# Binder variants against a response regulatory domain-containing protein

The target is a response regulatory domain-containing protein from Devosiaceae.

Target sequence: MSTKPRILVVEDQPLLLLDLIDQLAELDFDTMPASNARVAAHMLDGNIDALITDIELGSGPTGLTLARLAAARRPGLPIVVVSGGVTPSHRDLPPGAVFVPKPYRLEELLDALERQAVAHAA

Starting minibinder sequence: PSPEEARRRLEEALRVYQAELARIERGEEPKGQLPIELANGTSDMAAYFGRDDVIEYIAKLREALAAA

The predicted pose of the binder on its target:
């Protein structure tokens, strides 16, 4: 039985990724880190409980593309999409996913994930 | 983490990714897991790192270290 929720965290900037991993670990979450959407897509079939992804992931597919794939492969998976440069329209997000603009507090990300998880536990 | 600890962890990651690139260039199988997991050691990652993914992340690590 898993004792920790496990979050797939996708961020292409190494210092930002390291910082987010450390903050989540301090709050007793496991993480599966990925630096691009292609690598992250392979992790969607793994043992994860949520996805947090930046929209802008450098070269390759965007975080929005990854979020749509995740919603299709893992119906009901809590998904949070973050960005400082792009505000996605409601139509751009997969159903149920939540956008959180940068700069954010970690609590905003976790609240968004928890709300999605509660909605699906019905 | 402290700036000094963050730099050390990025330097170690760079060394590990450079070694993986050398292995790939020799035709060896990827290890499947690389130290992008710089905290808490998540062990469930089924990572599929191709040569281009490794090269891209090495470049990002170098940029982060140069800015420090």
């Amino acid at each position: 039985m898993s004792t920790k929720p496990r979050i797939l965290v996708v961020e292409d900037q190494p210092l930002l990724l390291l910082d987010l991993i450390d903050q989540l670990a301090e709050l007793d979450f496991d993480t599966m880190p990925a630096s691009n959407a292609r690598v992250a897509a392979h992790m969607l079939d793994g043992n994860i409980d949520a996805l947090i992804t930046d929209i802008e992931l450098g070269s390759g597919p965007t975080g929005l593309t990854l979020a749509r794939l995740a919603a299709a492969r893992r119906p009901g998976l809590p998904i949070v999409v973050v960005s400082g440069g792009v505000t996605p329209s409601h139509r751009d997000l997969p159903p149920g996913a939540v956008f959180v603009p940068k700069p954010y507090r970690l609590e905003e990300l976790l609240d968004a994930l928890e709300r999605q998880a509660v909605a699906h536990a019905a | 983490p402290s700036p000094e600890e963050a730099r050390r962890r990025l330097e170690e990651a760079l060394r590990v990714y450079q070694a993986e690139l050398a292995r790939i260039e020799r035709g060896e199988e990827p290890k499947g897991q690389l130290p992008i997991e710089l905290a808490n050691g998540t062990s469930d990652m089924a990572a599929y790192f191709g040569r281009d993914d490794v090269i891209e992340y090495i470049a990002k690590l170098r940029e982060a270290l140069a800015a420090a």

All structures and outcomes here come from computer prediction, not from laboratory measurement.

## 1. Aspartate 53 to lysine

Changing aspartate 53 to lysine, in the binder's second helix, lowers predicted affinity relative to the starting design, which remains the template. The replacement reverses a charge, but neither design is placed reliably on the target, so contacts cannot explain the loss.

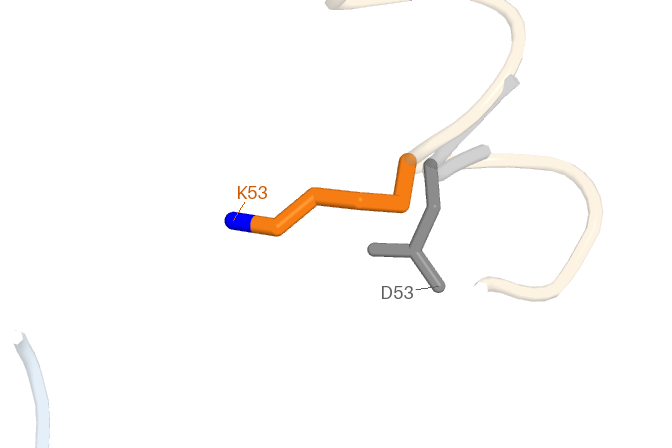
Aspartate 53 to lysine, with the old binder overlaid on the new pose: old side chain gray, new one orange, and no target residues (otherwise blue) near enough to draw. The close-ups each come from a single predicted structure, whose polar contacts are dashed; the text goes by what most predictions agree on, which may be fewer bonds.

## 2. Leucine 38 to phenylalanine, aspartate 53 to tryptophan

This variant combines leucine 38 to phenylalanine in the first strand with aspartate 53 to tryptophan, and predicted affinity is lower. Both add aromatic bulk, though without a dependable pose it is unclear whether either ring meets the target.

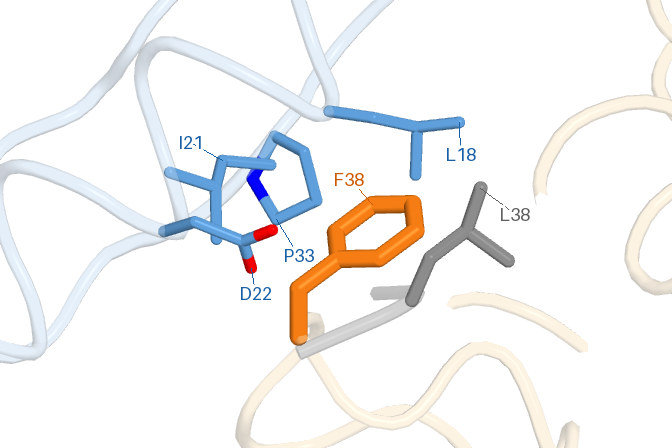
Leucine 38 to phenylalanine, with target Leu18, Ile21, Asp22 and Pro33.

## 3. Tyrosine 48 to isoleucine, phenylalanine 49 to tryptophan, lysine 60 to leucine

Two loop replacements, tyrosine 48 to isoleucine and phenylalanine 49 to tryptophan, accompany lysine 60 to leucine in the second helix. Predicted affinity falls. The binder's placement stays uncertain, and the effect of reshaping the loop cannot be separated from that of losing a positive charge.

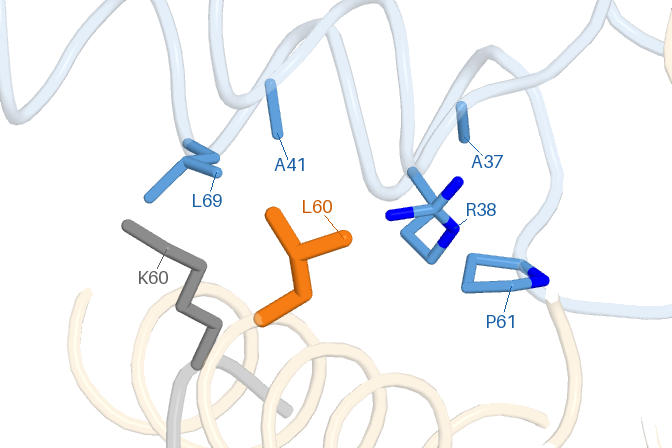
Lysine 60 to leucine, with the old binder overlaid on the new pose near target Ala37, Arg38, Ala41, Pro61 and Leu69.

## 4. Leucine 61 to valine

Shortening leucine 61 to valine in the second helix leaves predicted affinity about the same. The side chain remains hydrophobic, which may be why little changes, but neither model offers trustworthy contacts. The template keeps leucine.

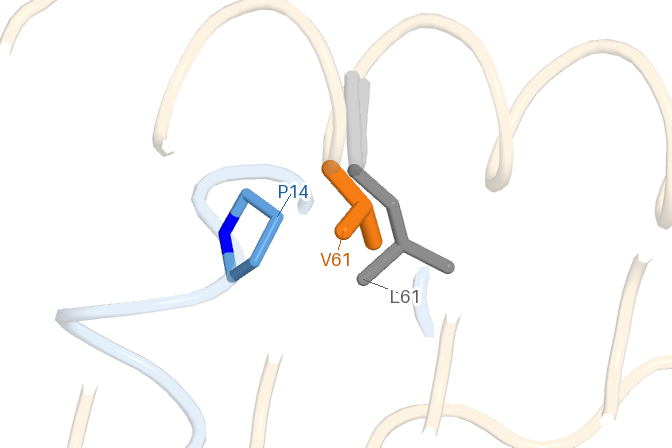
Leucine 61 to valine, beside target Pro14.

## 5. Glutamate 37 to leucine, lysine 60 to leucine, leucine 61 to aspartate

With glutamate 37 to leucine in the first strand, plus lysine 60 to leucine and leucine 61 to aspartate, predicted affinity is lower. Two charged positions become hydrophobic and a hydrophobic one becomes acidic. The complex is too uncertain to show which matters.

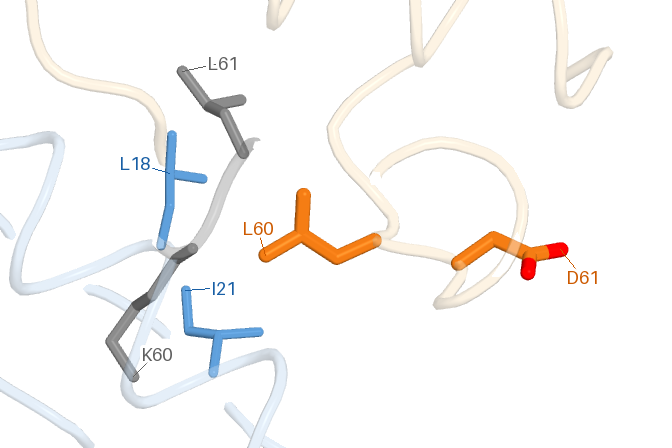
Lysine 60 to leucine and leucine 61 to aspartate, with the old binder overlaid on the new pose near target Leu18 and Ile21.

## 6. Alanine 39 to phenylalanine, lysine 60 to tyrosine

Pairing alanine 39 to phenylalanine, in a loop, with lysine 60 to tyrosine reduces predicted affinity. Again there are no reliable contacts to interpret. Each variant so far that removes the charge of binder Lys60 fares worse, but each carries other replacements too.

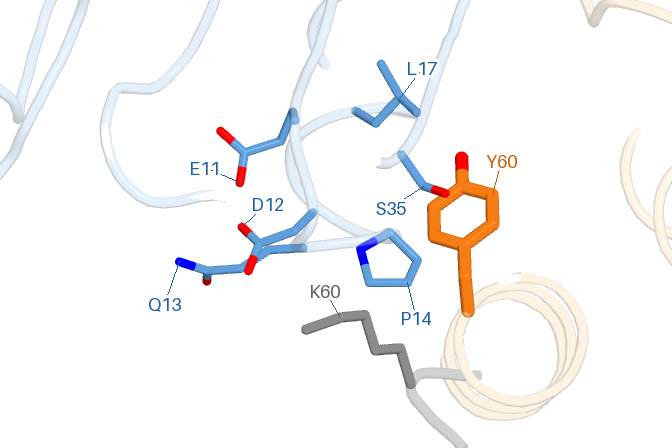
Lysine 60 to tyrosine, with target Glu11, Asp12, Gln13, Pro14, Leu17 and Ser35.

## 7. Isoleucine 36 to tryptophan, glutamate 56 to asparagine, lysine 60 to glycine

Isoleucine 36 to tryptophan in the first strand joins glutamate 56 to asparagine and lysine 60 to glycine in the second helix. The result is lower predicted affinity. Glycine and asparagine tend to destabilize helices, a possible cause that the unsettled pose cannot confirm.

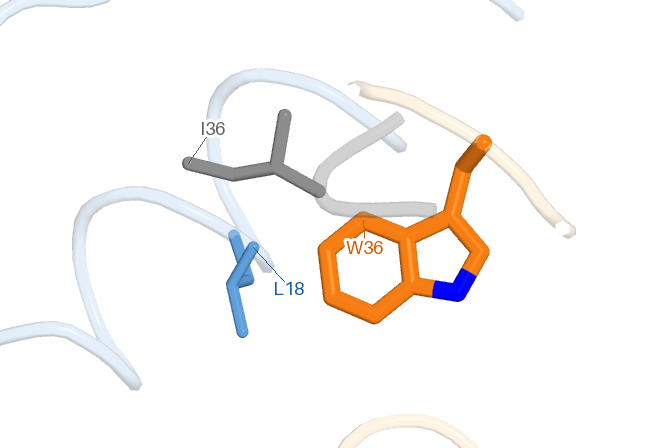
Isoleucine 36 to tryptophan, with the old binder overlaid on the new pose near target Leu18.

## 8. Phenylalanine 49 to isoleucine, lysine 60 to arginine

Changing phenylalanine 49 to isoleucine and lysine 60 to arginine raises predicted affinity, and this variant becomes the template.

The binder now takes a well-defined position. Its Ile49 rests against target Val39 and His42, while its Arg60 forms a salt bridge with target Asp12 and lies against Pro14. A compact, branched side chain plausibly suits the first patch, and arginine offers the second both a positive tip and a hydrocarbon stem. Neither replacement is tested alone, so the gain belongs to the pair.

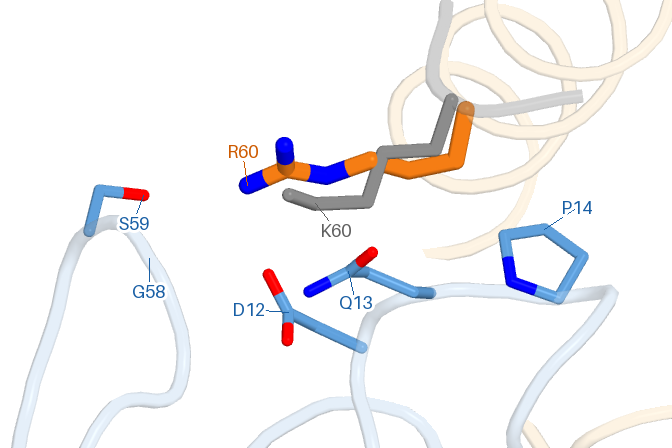
Lysine 60 to arginine, with target Asp12, Gln13, Pro14, Gly58 and Ser59.

## 9. Alanine 46 to valine, aspartate 53 to tryptophan, arginine 60 to asparagine

Alanine 46 to valine in the second strand, aspartate 53 to tryptophan and arginine 60 to asparagine together make predicted affinity far lower.

In the template, binder Ala46 touches target Ala34 and Ser35. Binder Asp53 hydrogen-bonds to target Asn36, pairs with the charge of Arg38 and contacts Val39. Tryptophan cannot supply that negative charge, nor can asparagine replace the salt bridge to target Asp12. Losing both charge pairs may be why the variant no longer settles into a clear pose.

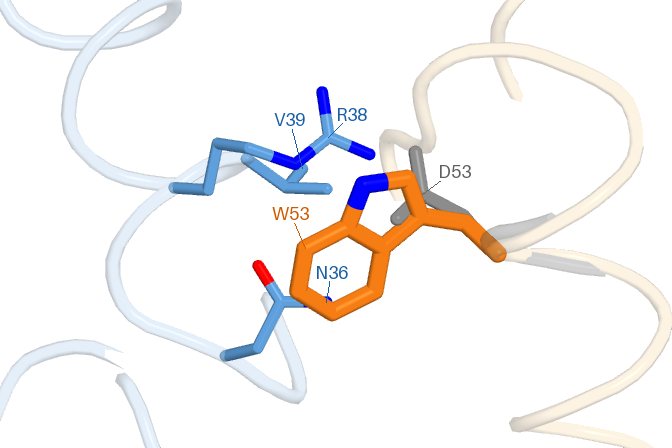
Aspartate 53 to tryptophan, with the variant overlaid on the template's pose near target Asn36, Arg38 and Val39.

## 10. Proline 1 to isoleucine, leucine 10 to valine, asparagine 40 to isoleucine

This variant changes proline 1 to isoleucine at the chain's start, leucine 10 to valine in the first helix and asparagine 40 to isoleucine in a loop. Predicted affinity drops sharply, and the placement becomes unreliable.

Of the three original residues, only binder Leu10 has substantial contacts, with target Pro14 and Leu18. Binder Pro1 grazes target Asp19 and Asp22, and binder Asn40 has no consistent partner. Valine's shorter reach could matter, but so could indirect effects of the other replacements.

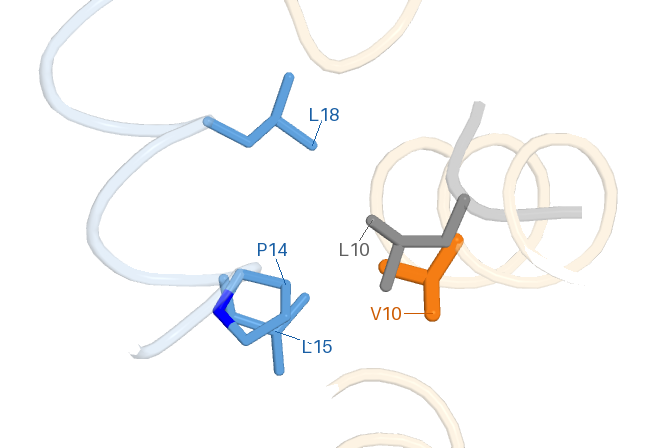
Leucine 10 to valine, with target Pro14, Leu15 and Leu18.

## 11. Arginine 9 to aspartate, asparagine 40 to lysine, aspartate 44 to leucine

Arginine 9 to aspartate in the first helix, asparagine 40 to lysine and aspartate 44 to leucine in the second strand give much lower predicted affinity.

The template's Arg9 lies along target Leu18 and forms a salt bridge with Asp22, so aspartate would put like charges together. Binder Asp44 only brushes target Leu18 and Ile21. Repulsion is a reasonable suspect, although the variant yields no dependable complex in which to check it.

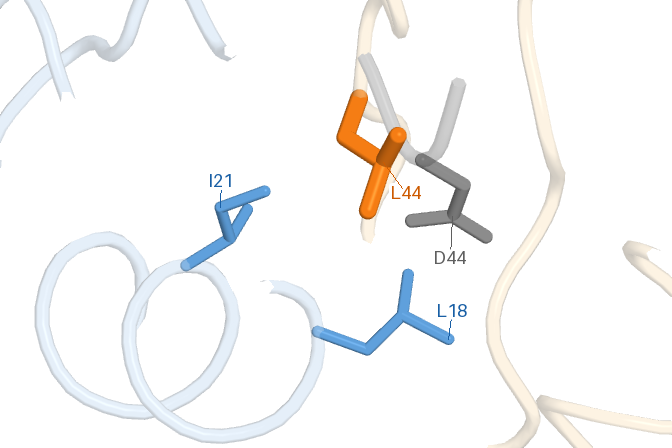
Aspartate 44 to leucine, with target Leu18 and Ile21.

## 12. Alanine 46 to glutamine

On its own, alanine 46 to glutamine lowers predicted affinity greatly. The binder's alanine fits against target Ala34 and Ser35, whereas with glutamine the whole pose becomes doubtful. The longer side chain may lack room, given the way this template sits on the target.

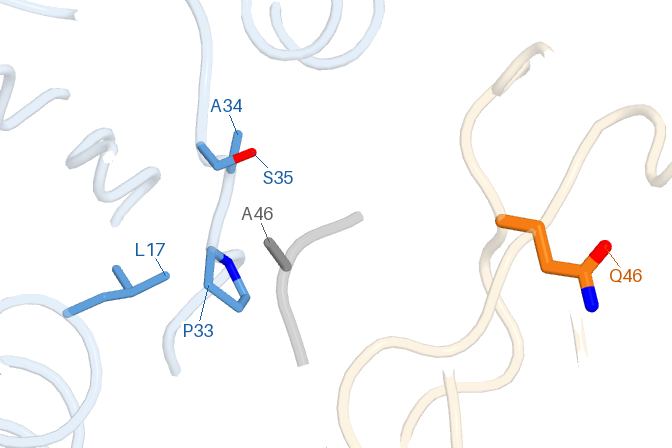
Alanine 46 to glutamine, with the variant overlaid on the template's pose near target Leu17, Pro33, Ala34 and Ser35.

## 13. Glutamate 37 to leucine, glutamate 56 to lysine

When glutamate 37 to leucine is combined with glutamate 56 to lysine, predicted affinity is far lower and the binder loses its defined position. The old contacts explain little: binder Glu37 has no stable partner, and Glu56 only skims target Asn36 and Ser59. The shift toward positive charge might disturb the binder's fold or its longer-range attraction to the target.

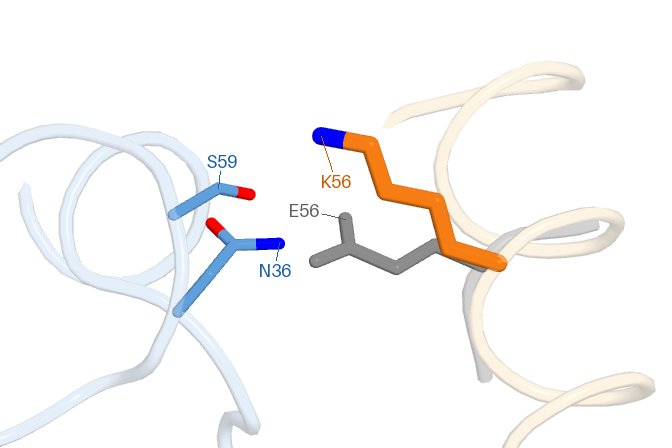
Glutamate 56 to lysine, with the variant overlaid on the template's pose near target Asn36 and Ser59.

## 14. Aspartate 44 to alanine

The single replacement of aspartate 44 to alanine makes predicted affinity much higher, and it is carried into the template.

Where aspartate made marginal contact with target Leu18 and Ile21, alanine nestles against target Pro33. Other binder residues gain contacts as well: Ala46 meets target Pro33, Glu56 hydrogen-bonds to target Asn36, and Ala64 reaches target Pro14. Burying a charge beside hydrophobic residues is costly, so a small nonpolar group probably lets the strand seat better. Leucine also removed this charge in variant 11, but its bulk or its companion replacements may have outweighed any benefit.

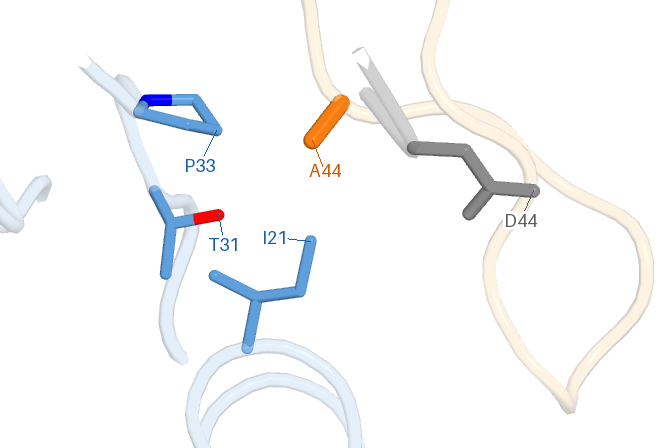
Aspartate 44 to alanine, with the old binder overlaid on the new pose near target Ile21, Thr31 and Pro33.

## 15. Proline 1 to methionine, alanine 46 to glutamine, arginine 60 to lysine

Proline 1 to methionine, alanine 46 to glutamine and arginine 60 to lysine jointly raise predicted affinity. All three enter the template.

Binder Met1 lightly touches target Leu15, where proline had no lasting contact. Binder Gln46 keeps the packing against target Pro33, and Lys60 preserves the contacts with target Asp12 and Pro14, salt bridge included. Meanwhile, binder Leu10 leaves target Pro14 and Leu18, and binder Glu56 loses a hydrogen bond to target Ser59.

These contacts do not clearly account for the gain. Glutamine 46 was very costly in variant 12, so its effect seems to depend on context, perhaps on the strand's new seating with Ala44.

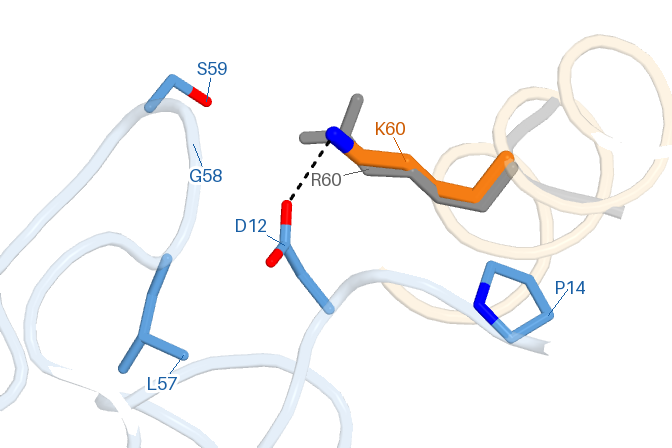
Arginine 60 to lysine, with target Asp12, Pro14, Leu57, Gly58 and Ser59.

## 16. Leucine 10 to valine

Tested alone, leucine 10 to valine leaves predicted affinity essentially unchanged, and the template retains leucine. Either side chain meets target Leu15, suggesting that a smaller hydrophobic group suffices. This does not clear valine of a role in variant 10, where the leucine it replaced had different partners.

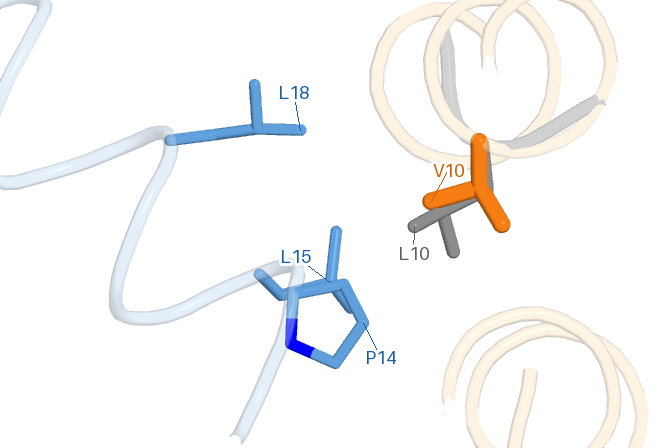
Leucine 10 to valine, beside target Pro14, Leu15 and Leu18.

## 17. Lysine 31 to glutamate, asparagine 40 to serine, glutamine 46 to valine

The loop replacements lysine 31 to glutamate and asparagine 40 to serine come with glutamine 46 to valine. Predicted affinity falls steeply.

Binder position 31 has no persistent target contact either way, Ser40 gives up a faint touch on target Ala25, and Val46 still meets target Pro33. Elsewhere, binder Ala44 separates from Pro33, and Glu56 switches its hydrogen bond from target Asn36 to Ser59. The interface appears to shift, though no single replacement can be blamed.

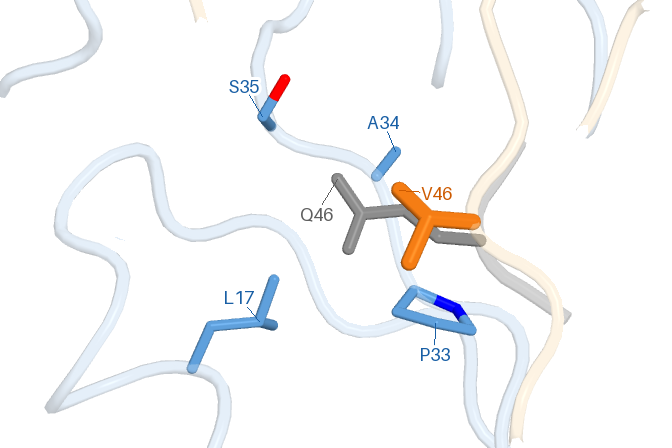
Glutamine 46 to valine, with target Leu17, Pro33, Ala34 and Ser35.

## 18. Glutamate 37 to aspartate, alanine 39 to lysine

With glutamate 37 to aspartate and alanine 39 to lysine, predicted affinity holds about level, and neither is kept.

The shorter acid loses only glancing contacts with target Leu18 and Asp22. Like alanine, binder Lys39 lies against target Asp22 and hydrogen-bonds to it through the backbone, which may explain the tolerance. New contacts from binder Ala6 to target Leu15, and from binder Asn40 to the backbone of target Ala25, bring no net benefit.

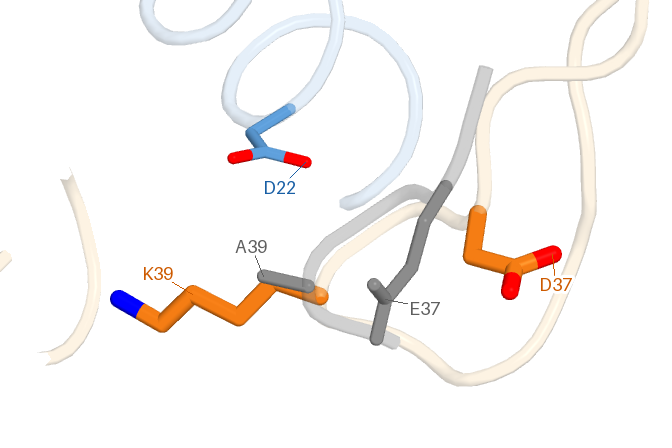
Alanine 39 to lysine and glutamate 37 to aspartate, with target Asp22.

## 19. Alanine 39 to arginine, lysine 60 to isoleucine

Combining alanine 39 to arginine with lysine 60 to isoleucine makes no appreciable difference to predicted affinity, so the template stands.

Binder Arg39 keeps the backbone hydrogen bond and adds salt bridges to target Asp22 and Glu26. Binder Ala6 and Leu10 gain packing against target Leu15 and Pro14, respectively. However, binder Ile60 retains only target Pro14, losing Asp12, and binder Asp53 and Glu56 both lose their hydrogen bonds to target Asn36. The gains and losses plausibly cancel.

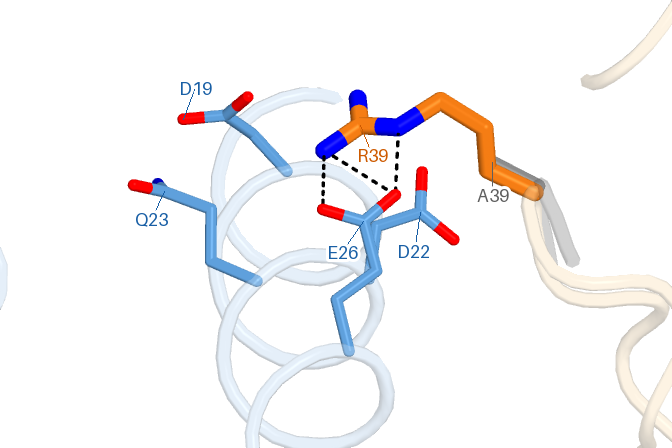
Alanine 39 to arginine, with target Asp19, Asp22, Gln23 and Glu26.

## What this target wants from a binder

The best design is variant 15, with a confidently modelled interface and far higher predicted affinity than the start. It differs from the start at Met1, Ala44, Gln46 and Ile49.

Final sequence: MSPEEARRRLEEALRVYQAELARIERGEEPKGQLPIELANGTSAMQAYIGRDDVIEYIAKLREALAAA

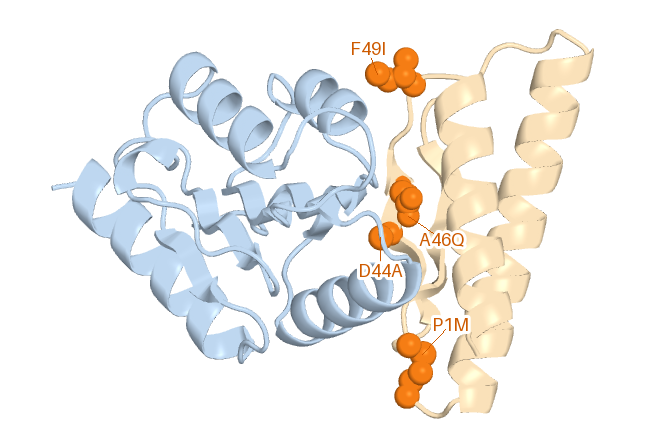
The final complex, with the target pale blue, the binder pale orange and side chains that differ from the start as orange spheres.

The predictions favor a small, uncharged residue at binder position 44, against target Pro33; alanine there is the only gain traced to a single replacement. Nearby, binder Gln46 also contacts Pro33, while Ala47 makes a backbone-to-backbone hydrogen bond with it and touches target Met43.

They also favor broad hydrophobic coverage. Binder Ile36 and Leu38 cover target Ile21, binder Ile49 meets target Val39 and His42, and binder Tyr57 and Leu61 rest on target Pro14. Leucine or valine at position 10 serves for target Leu15.

Around this packing, the preferred design matches polar partners: binder Arg9 with target Asp22, binder Lys60 with target Asp12, and binder Asp53 and Glu56 with target Asn36. Arginine also makes the salt bridge at 60, while position 39 bonds through its backbone and accommodates alanine, lysine or arginine.

The predictions argue against aspartate at 44, especially alongside glutamine at 46. Less directly, since the evidence comes from combined replacements, they discourage an acid at 9, valine at 46, tryptophan at 53, lysine at 56, and removing the positive charge at 60 without compensating contacts elsewhere.